Researcher: The site on this EthD domain-containing protein from Crucibulum laeve mixes aliphatic and aromatic side chains with glutamines and exposed backbone. How can a helical minibinder of 64 residues cover the oily parts without stranding polar groups away from water?

The target is: MPTTIIVLFKRRPGITNEEFINGCNTAVPQFQSMGVFNQGKITRFNKFHVSLEQAKQLSSLKPDVAASSFDAMVELEVNSIQEFIGNFDQSEYLEKVAGAQQKLIDPSSLQVMIGGYDVKFP

The starting binder is: SGAFEALENMPLPEKPSPESAIQAIFFYYDAVMAIKEGLYSPEDKARLERLAEKAREILERARQ

Structure prediction before any mutation:
Amino acid sequence: MPTTIIVLFKRRPGITNEEFINGCNTAVPQFQSMGVFNQGKITRFNKFHVSLEQAKQLSSLKPDVAASSFDAMVELEVNSIQEFIGNFDQSEYLEKVAGAQQKLIDPSSLQVMIGGYDVKFP
Amino acid sequence: SGAFEALENMPLPEKPSPESAIQAIFFYYDAVMAIKEGLYSPEDKARLERLAEKAREILERARQ
């Protein structure tokens, strides 16, 4: 049964939302070149970015809700959490992805949820 | 900071949960690079180093 990993995070202080989105997009091909993708351990990968304009509209009633929580979400579907963990190559991530991401992501903001979709409308 | 508190409060058992391992994966690499690049406040340096080492240990145990 497939499992979904959701990672929520904020951008680092001092960078614009545009810089954050562009930087994250630069890291996507490098992340997708990793062995966990080539070995089929990740079956779906989506990236969600908060729109500052739409978040501002939503926050007009509660100004701190959306903007202060997260700036992005990464969604990974995996067949096996244990295989994902066991096949995640530390050196590969450090060399290919982490350098680009460390200027973008506030590591103190990372939150992880693990679960599954219950699809109600195909 | 939510991720610092979450990792500090995370148990360090012989067999970490999958959730703990996933959080450690993503925290560890971003923290190591932040330390190398000096992208942290001086007040947080020692805390970040301890948390990075904890995350590394969790990951190692989860792979056994």

Modeller: Its second helix lies across the target's strands and helices, flanked by contacts from the first and third. All structures and effects of mutations here are inferred from computer predictions rather than measured. Mutations are always the binder's, and the residues they touch are the target's. Each variant is compared with the parent, the best design so far.

Researcher: In helix 2, F27 grazes P107 and L110, Y29 rests against F88, Q90, Y93 and L94, and D30 lies loosely near Q101 and P107. Do F27L, Y29F and D30A favour binding or disfavour it?

Modeller: They are predicted to favour it, so this becomes the parent. L27 settles against P107 and L110, F29 also reaches A98, and A30 meets P107. Shedding a hydroxyl and a charge probably makes burial cheaper, though the mutations share the credit.

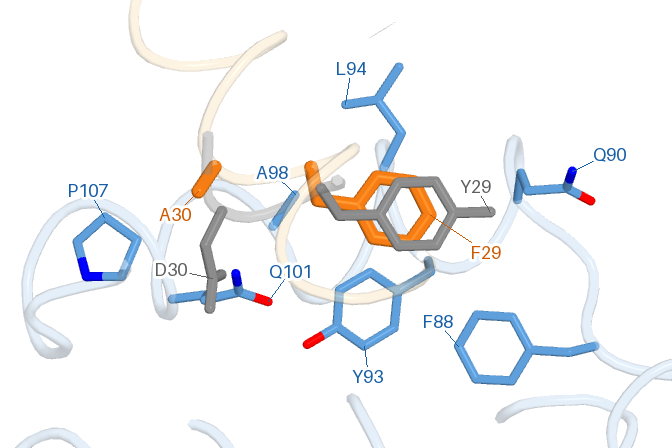
Y29F and D30A near target F88, Y93 and P107, with old side chains gray, new ones orange and target residues blue. Throughout, dashed lines are the polar contacts of just the one model drawn; the discussion ignores those that don't recur across predictions.

Researcher: A30 now touches P107. True or false: A30L weakens binding.

Modeller: True, predicted binding is far weaker, with no reliable placement on the target. There is probably too little room for leucine.

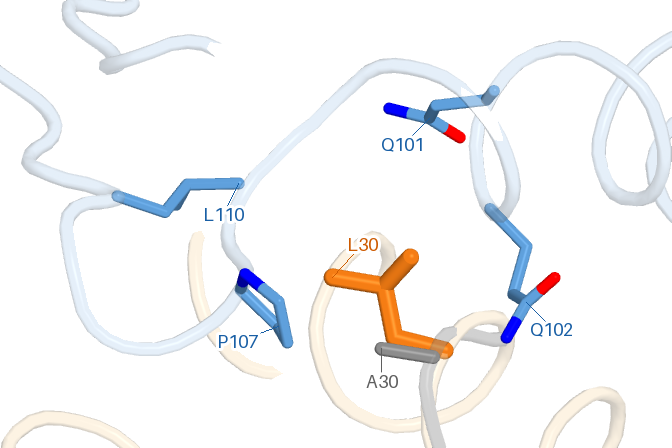
A30L beside target Q101, Q102, P107 and L110.

Researcher: In helix 1, A3 makes a backbone hydrogen bond with S108 and F4 touches P107, while P18 in helix 2 meets I81. Do A3E, F4H and P18E improve recognition?

Modeller: No, modelled recognition worsens sharply, leaving the pose uncertain. Polar replacements may spoil these nonpolar contacts, but the culprit is unclear.

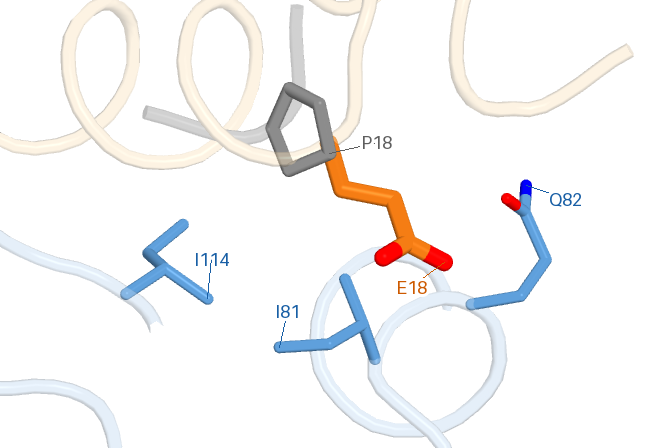
P18E beside target I81, Q82 and I114.

Researcher: I22 nestles against I5, V112 and I114 on the strands, F29 against F88 and Y93, and A30 against P107. Which way do I22Y, F29Y and A30N push binding?

Modeller: Strongly downward in the prediction, with no convincing complex. Each adds both size and polarity, which these snug contacts may not tolerate.

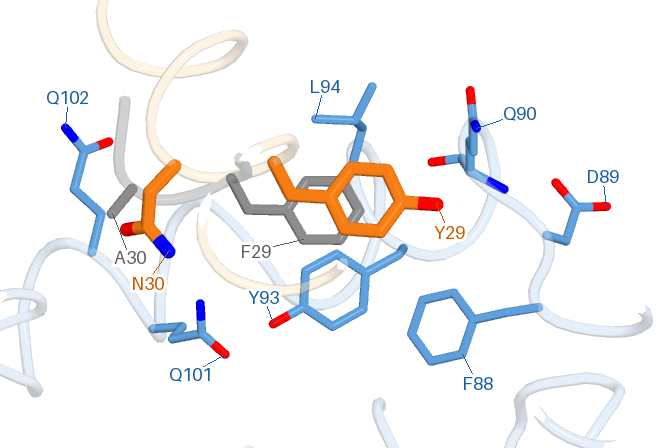
F29Y and A30N near target F88, Y93 and Q101.

Researcher: E19 touches I114, I22 covers the strands, and F26 contacts Y93 and Q101. True or false: E19M, I22V and F26W weaken binding.

Modeller: True, the expected loss is large and the docking unclear. Valine could leave a gap, or tryptophan could crowd the interface.

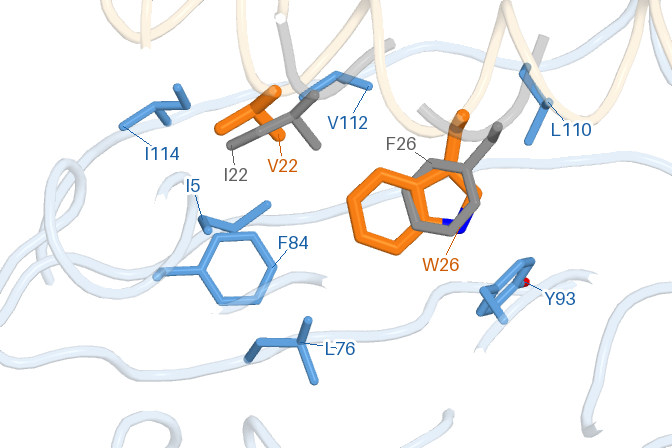
I22V and F26W among target I5, Y93 and V112.

Researcher: M33 lies against A98 and Q102, and R63 in helix 3 hydrogen-bonds to Q90 and the backbone of I85 and F88. Do I22F at the strands, M33W and R63T improve recognition?

Modeller: No, computed recognition falls steeply, and no dependable pose remains. The rings may be too bulky, and threonine is probably too short to replace arginine's bonds.

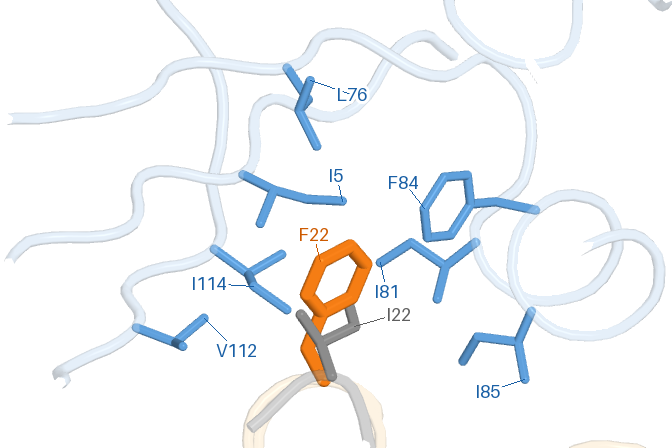
I22F among target I5, F84, V112 and I114.

Researcher: F29 touches F88, Q90, Y93, L94 and A98. Does F29Y alone favour binding or disfavour it?

Modeller: It disfavours predicted binding. Tyrosine gains a hydrogen bond to the Q90 backbone but loses the A98 contact. The new bond may not repay the cost of taking a hydroxyl out of water.

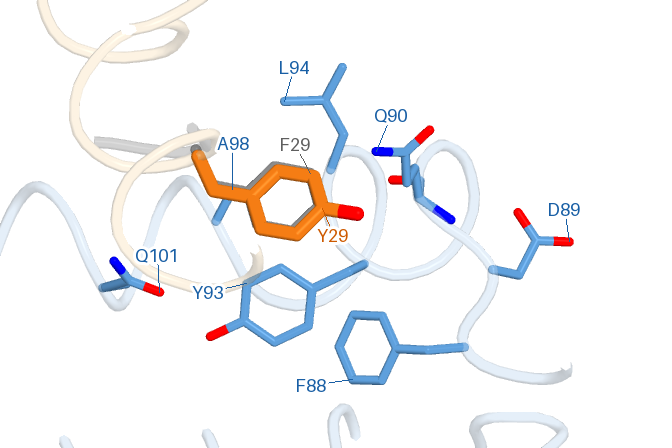
F29Y beside target F88, Q90, Y93 and A98.

Researcher: F4 touches P107, Q23 meets V112 and bonds to the L110 backbone, and I25 rests on F88. True or false: F4W, Q23R and I25V weaken binding.

Modeller: True, modelled binding weakens. V25 keeps F88 and R23 reaches I114, but W4 only brushes the target. The backbone bonds from binder positions 3 and 23 disappear, which may contribute.

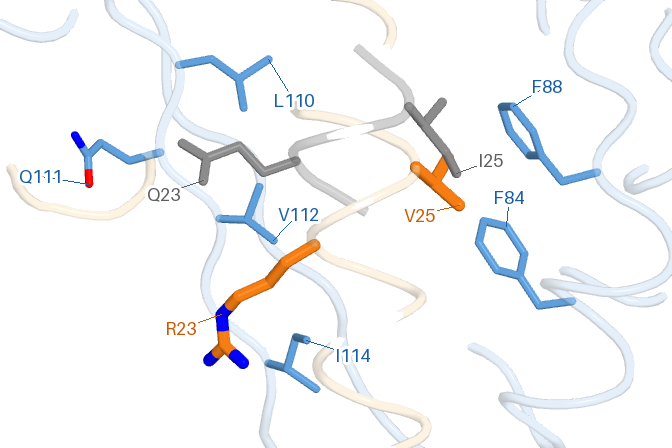
Q23R and I25V near target F88, L110 and V112.

Researcher: L27 contacts P107 and L110. Does L27M improve recognition?

Modeller: Yes, predicted recognition improves, making this the parent. M27 keeps only L110, while the binder's A21 and I22 gain I85 and I81, and other contacts go. Flexible methionine may let the helix settle differently, but the contacts give no clear explanation.

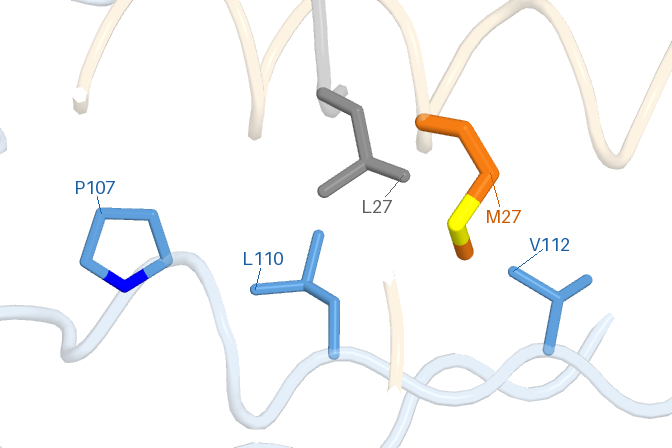
L27M beside target P107, L110 and V112.

Researcher: Q23 now just rests on V112. Does Q23L favour binding or disfavour it?

Modeller: The prediction disfavours it. Leucine keeps V112, while neighbouring I22 gains V112 but loses I85 and I114. A greasier side chain may bring little if the packing around it shifts.

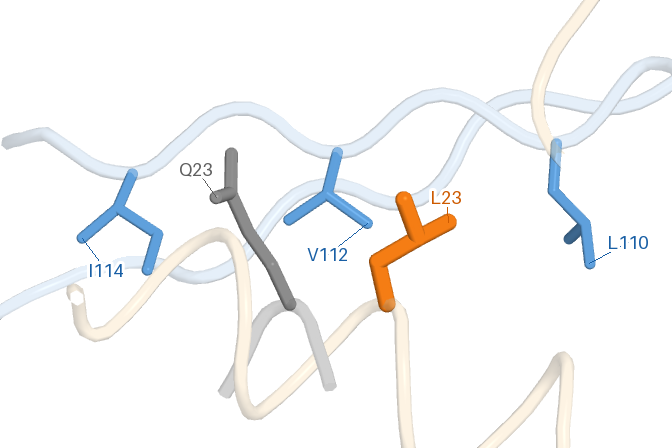
Q23L beside target L110, V112 and I114.

Researcher: A3 touches S108 and L110, Q23 touches V112, and Y28 skims Q90 and L94. True or false: A3K, Q23D and Y28S weaken binding.

Modeller: True, computed binding drops greatly, without a trustworthy pose. Charges beside L110 and V112 could be costly, though Y28S may also matter.

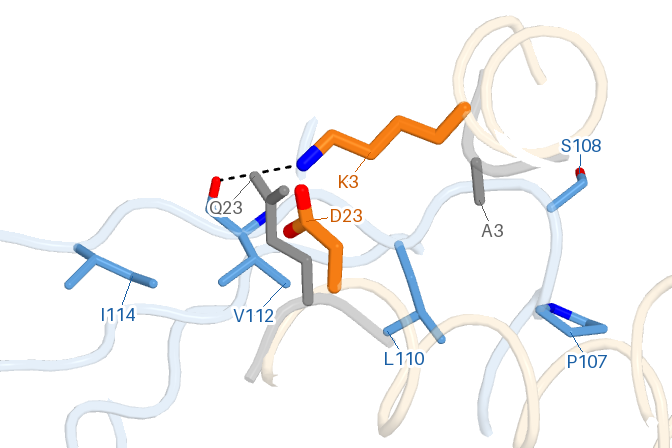
A3K and Q23D near target S108, L110 and V112.

Researcher: F4 lies against P107 and S108, Q23 against V112, and I25 against F88. Do F4V, Q23L and I25L improve recognition?

Modeller: Yes, modelled recognition improves, and all three pass into the new parent. V4 keeps S108, L23 spans L110 and V112, and L25 keeps F88. Since Q23L alone fared worse, its companions either outweigh it or help it fit.

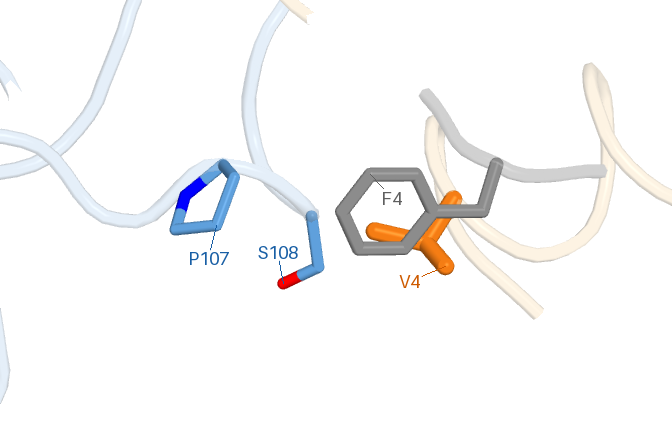
F4V beside target P107 and S108.

Researcher: With L25 resting on F88, does L25H favour binding or disfavour it?

Modeller: It strongly disfavours predicted binding, and the placement becomes unreliable. Isoleucine, valine and leucine all maintain this contact, so histidine's polar ring is probably a poor match.

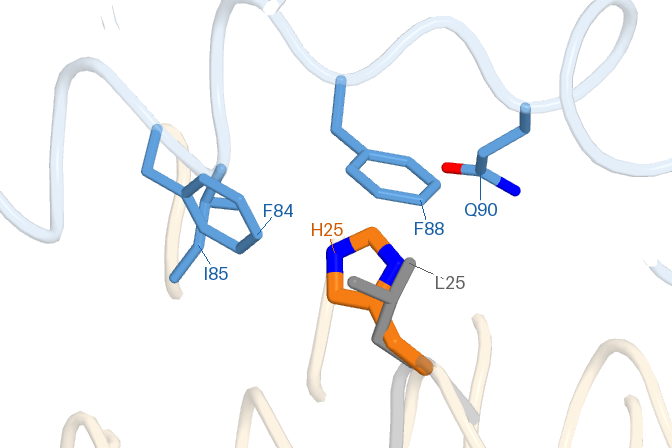
L25H, laid onto the parent's pose, near target F84, I85 and F88.

Researcher: F26 contacts Y93 and Q101, M33 contacts A98 and Q102, and terminal Q64 grazes Q82. True or false: F26Y, M33E and Q64H weaken binding.

Modeller: True, expected binding is much weaker, with no settled pose. Burying a hydroxyl or a carboxylate is a plausible cause.

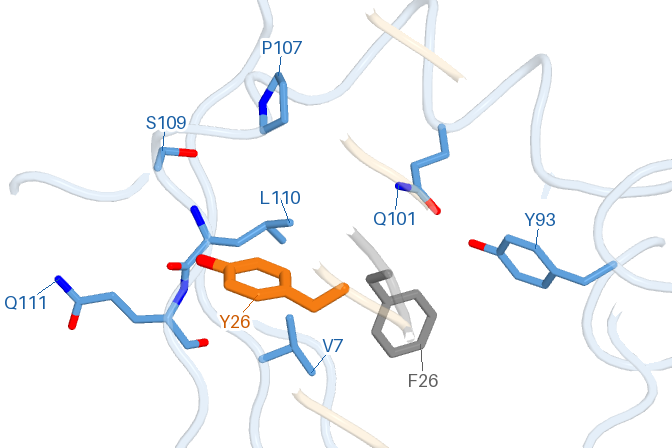
F26Y, laid onto the parent's pose, near target V7, Y93 and L110.

Researcher: A21 only brushes I85, L23 covers L110 and V112, and A34 skims Q102. Do A21F, L23R and A34Q improve recognition?

Modeller: No, predicted recognition worsens. F21 engages I85 as the binder's I22 loses it, R23 keeps only V112, and Q34 stays marginal. A3's backbone bond to S108 also goes, so the losses may outweigh the added packing.

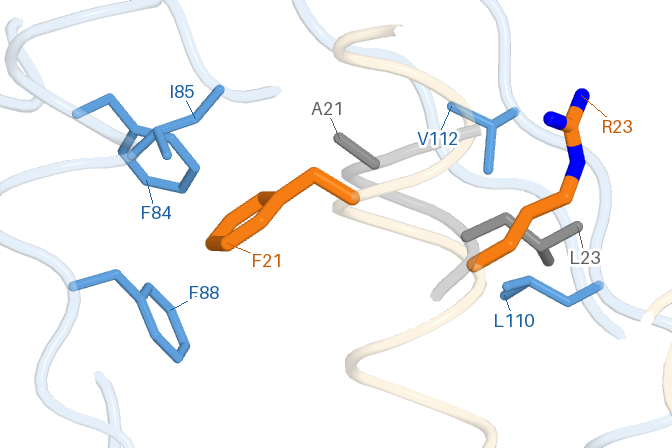
L23R and A21F near target I85, L110 and V112.

Researcher: F29 sits against F88 and Y93, M33 against A98 and Q102, and R63 bonds to Q82, I85 and Q90. Do F29W, M33V and R63Q favour binding or disfavour it?

Modeller: They heavily disfavour modelled binding, giving no credible complex. Tryptophan may overfill its space, while valine and glutamine may fall short of their partners.

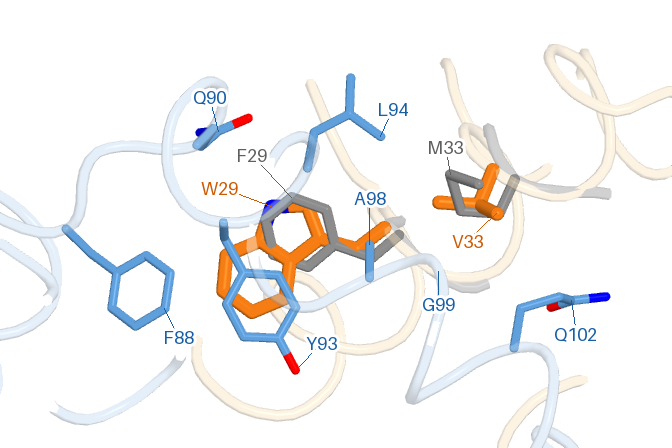
F29W and M33V near target Y93, L94 and A98.

Researcher: A3 holds S108 and L110, M33 meets A98 and Q102, and A34 skims Q102. True or false: A3S, M33I and A34Y weaken binding.

Modeller: True, the predicted loss is large and the pose doubtful. Branched isoleucine may not mimic methionine's reach, but either companion could be responsible.

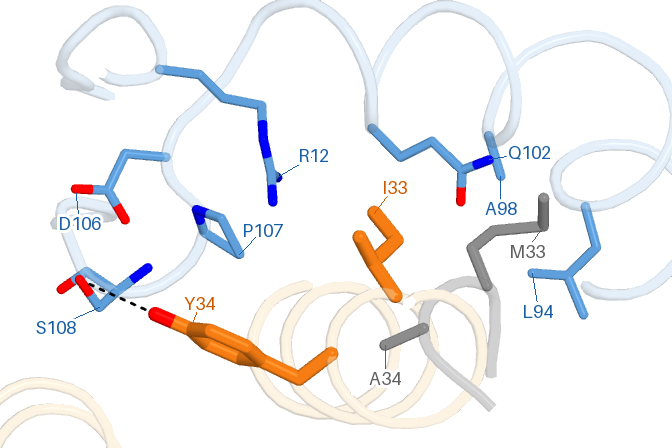
M33I and A34Y near target A98, Q102 and P107.

Researcher: F29 touches F88 and Y93, A30 touches P107, and M33 touches A98 and Q102. Do F29Y, A30L and M33R improve recognition?

Modeller: No, computed recognition is far worse, with no reliable docking. F29Y and A30L each fared worse alone, so this says little about arginine.

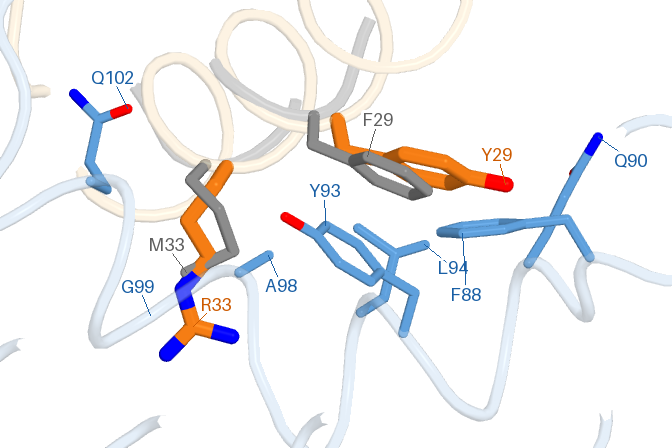
F29Y and M33R near target Y93, A98 and Q102.

Researcher: Which design is best overall?

Modeller: The one carrying F4V, Q23L, I25L, F27M, Y29F and D30A. Its predicted binding is far better than the start's, and its interface is modelled with confidence.

Its sequence is: SGAVEALENMPLPEKPSPESAILALFMYFAAVMAIKEGLYSPEDKARLERLAEKAREILERARQ

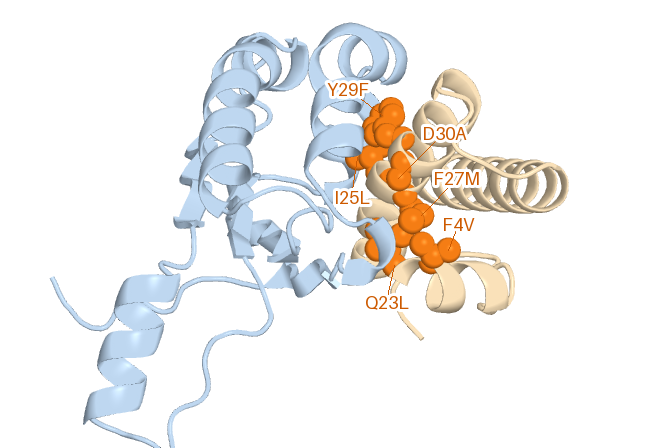
The final complex, with the target pale blue, the binder pale orange and side chains that differ from the start as orange spheres.

Researcher: What does this target want from a binder?

Modeller: The predictions favour a closely fitted, nonpolar face on helix 2. Single mutations support an aliphatic residue at binder position 25 against target F88, methionine at 27 near P107 and L110, phenylalanine at 29 against Y93 and L94, and small alanine at 30 beside P107. Leucine at 23 is favoured only in company, here with V4 and L25.

The binder's I22 over the strands, F26 against Y93 and M33 against A98 also carry the modelled interface, flanked by hydrogen bonds from A3's backbone and R63. These look worth keeping, although they only change in groups. Above all, the predictions favour avoiding extra bulk at 30, histidine at 25 and a hydroxyl at 29, even one that finds a hydrogen bond.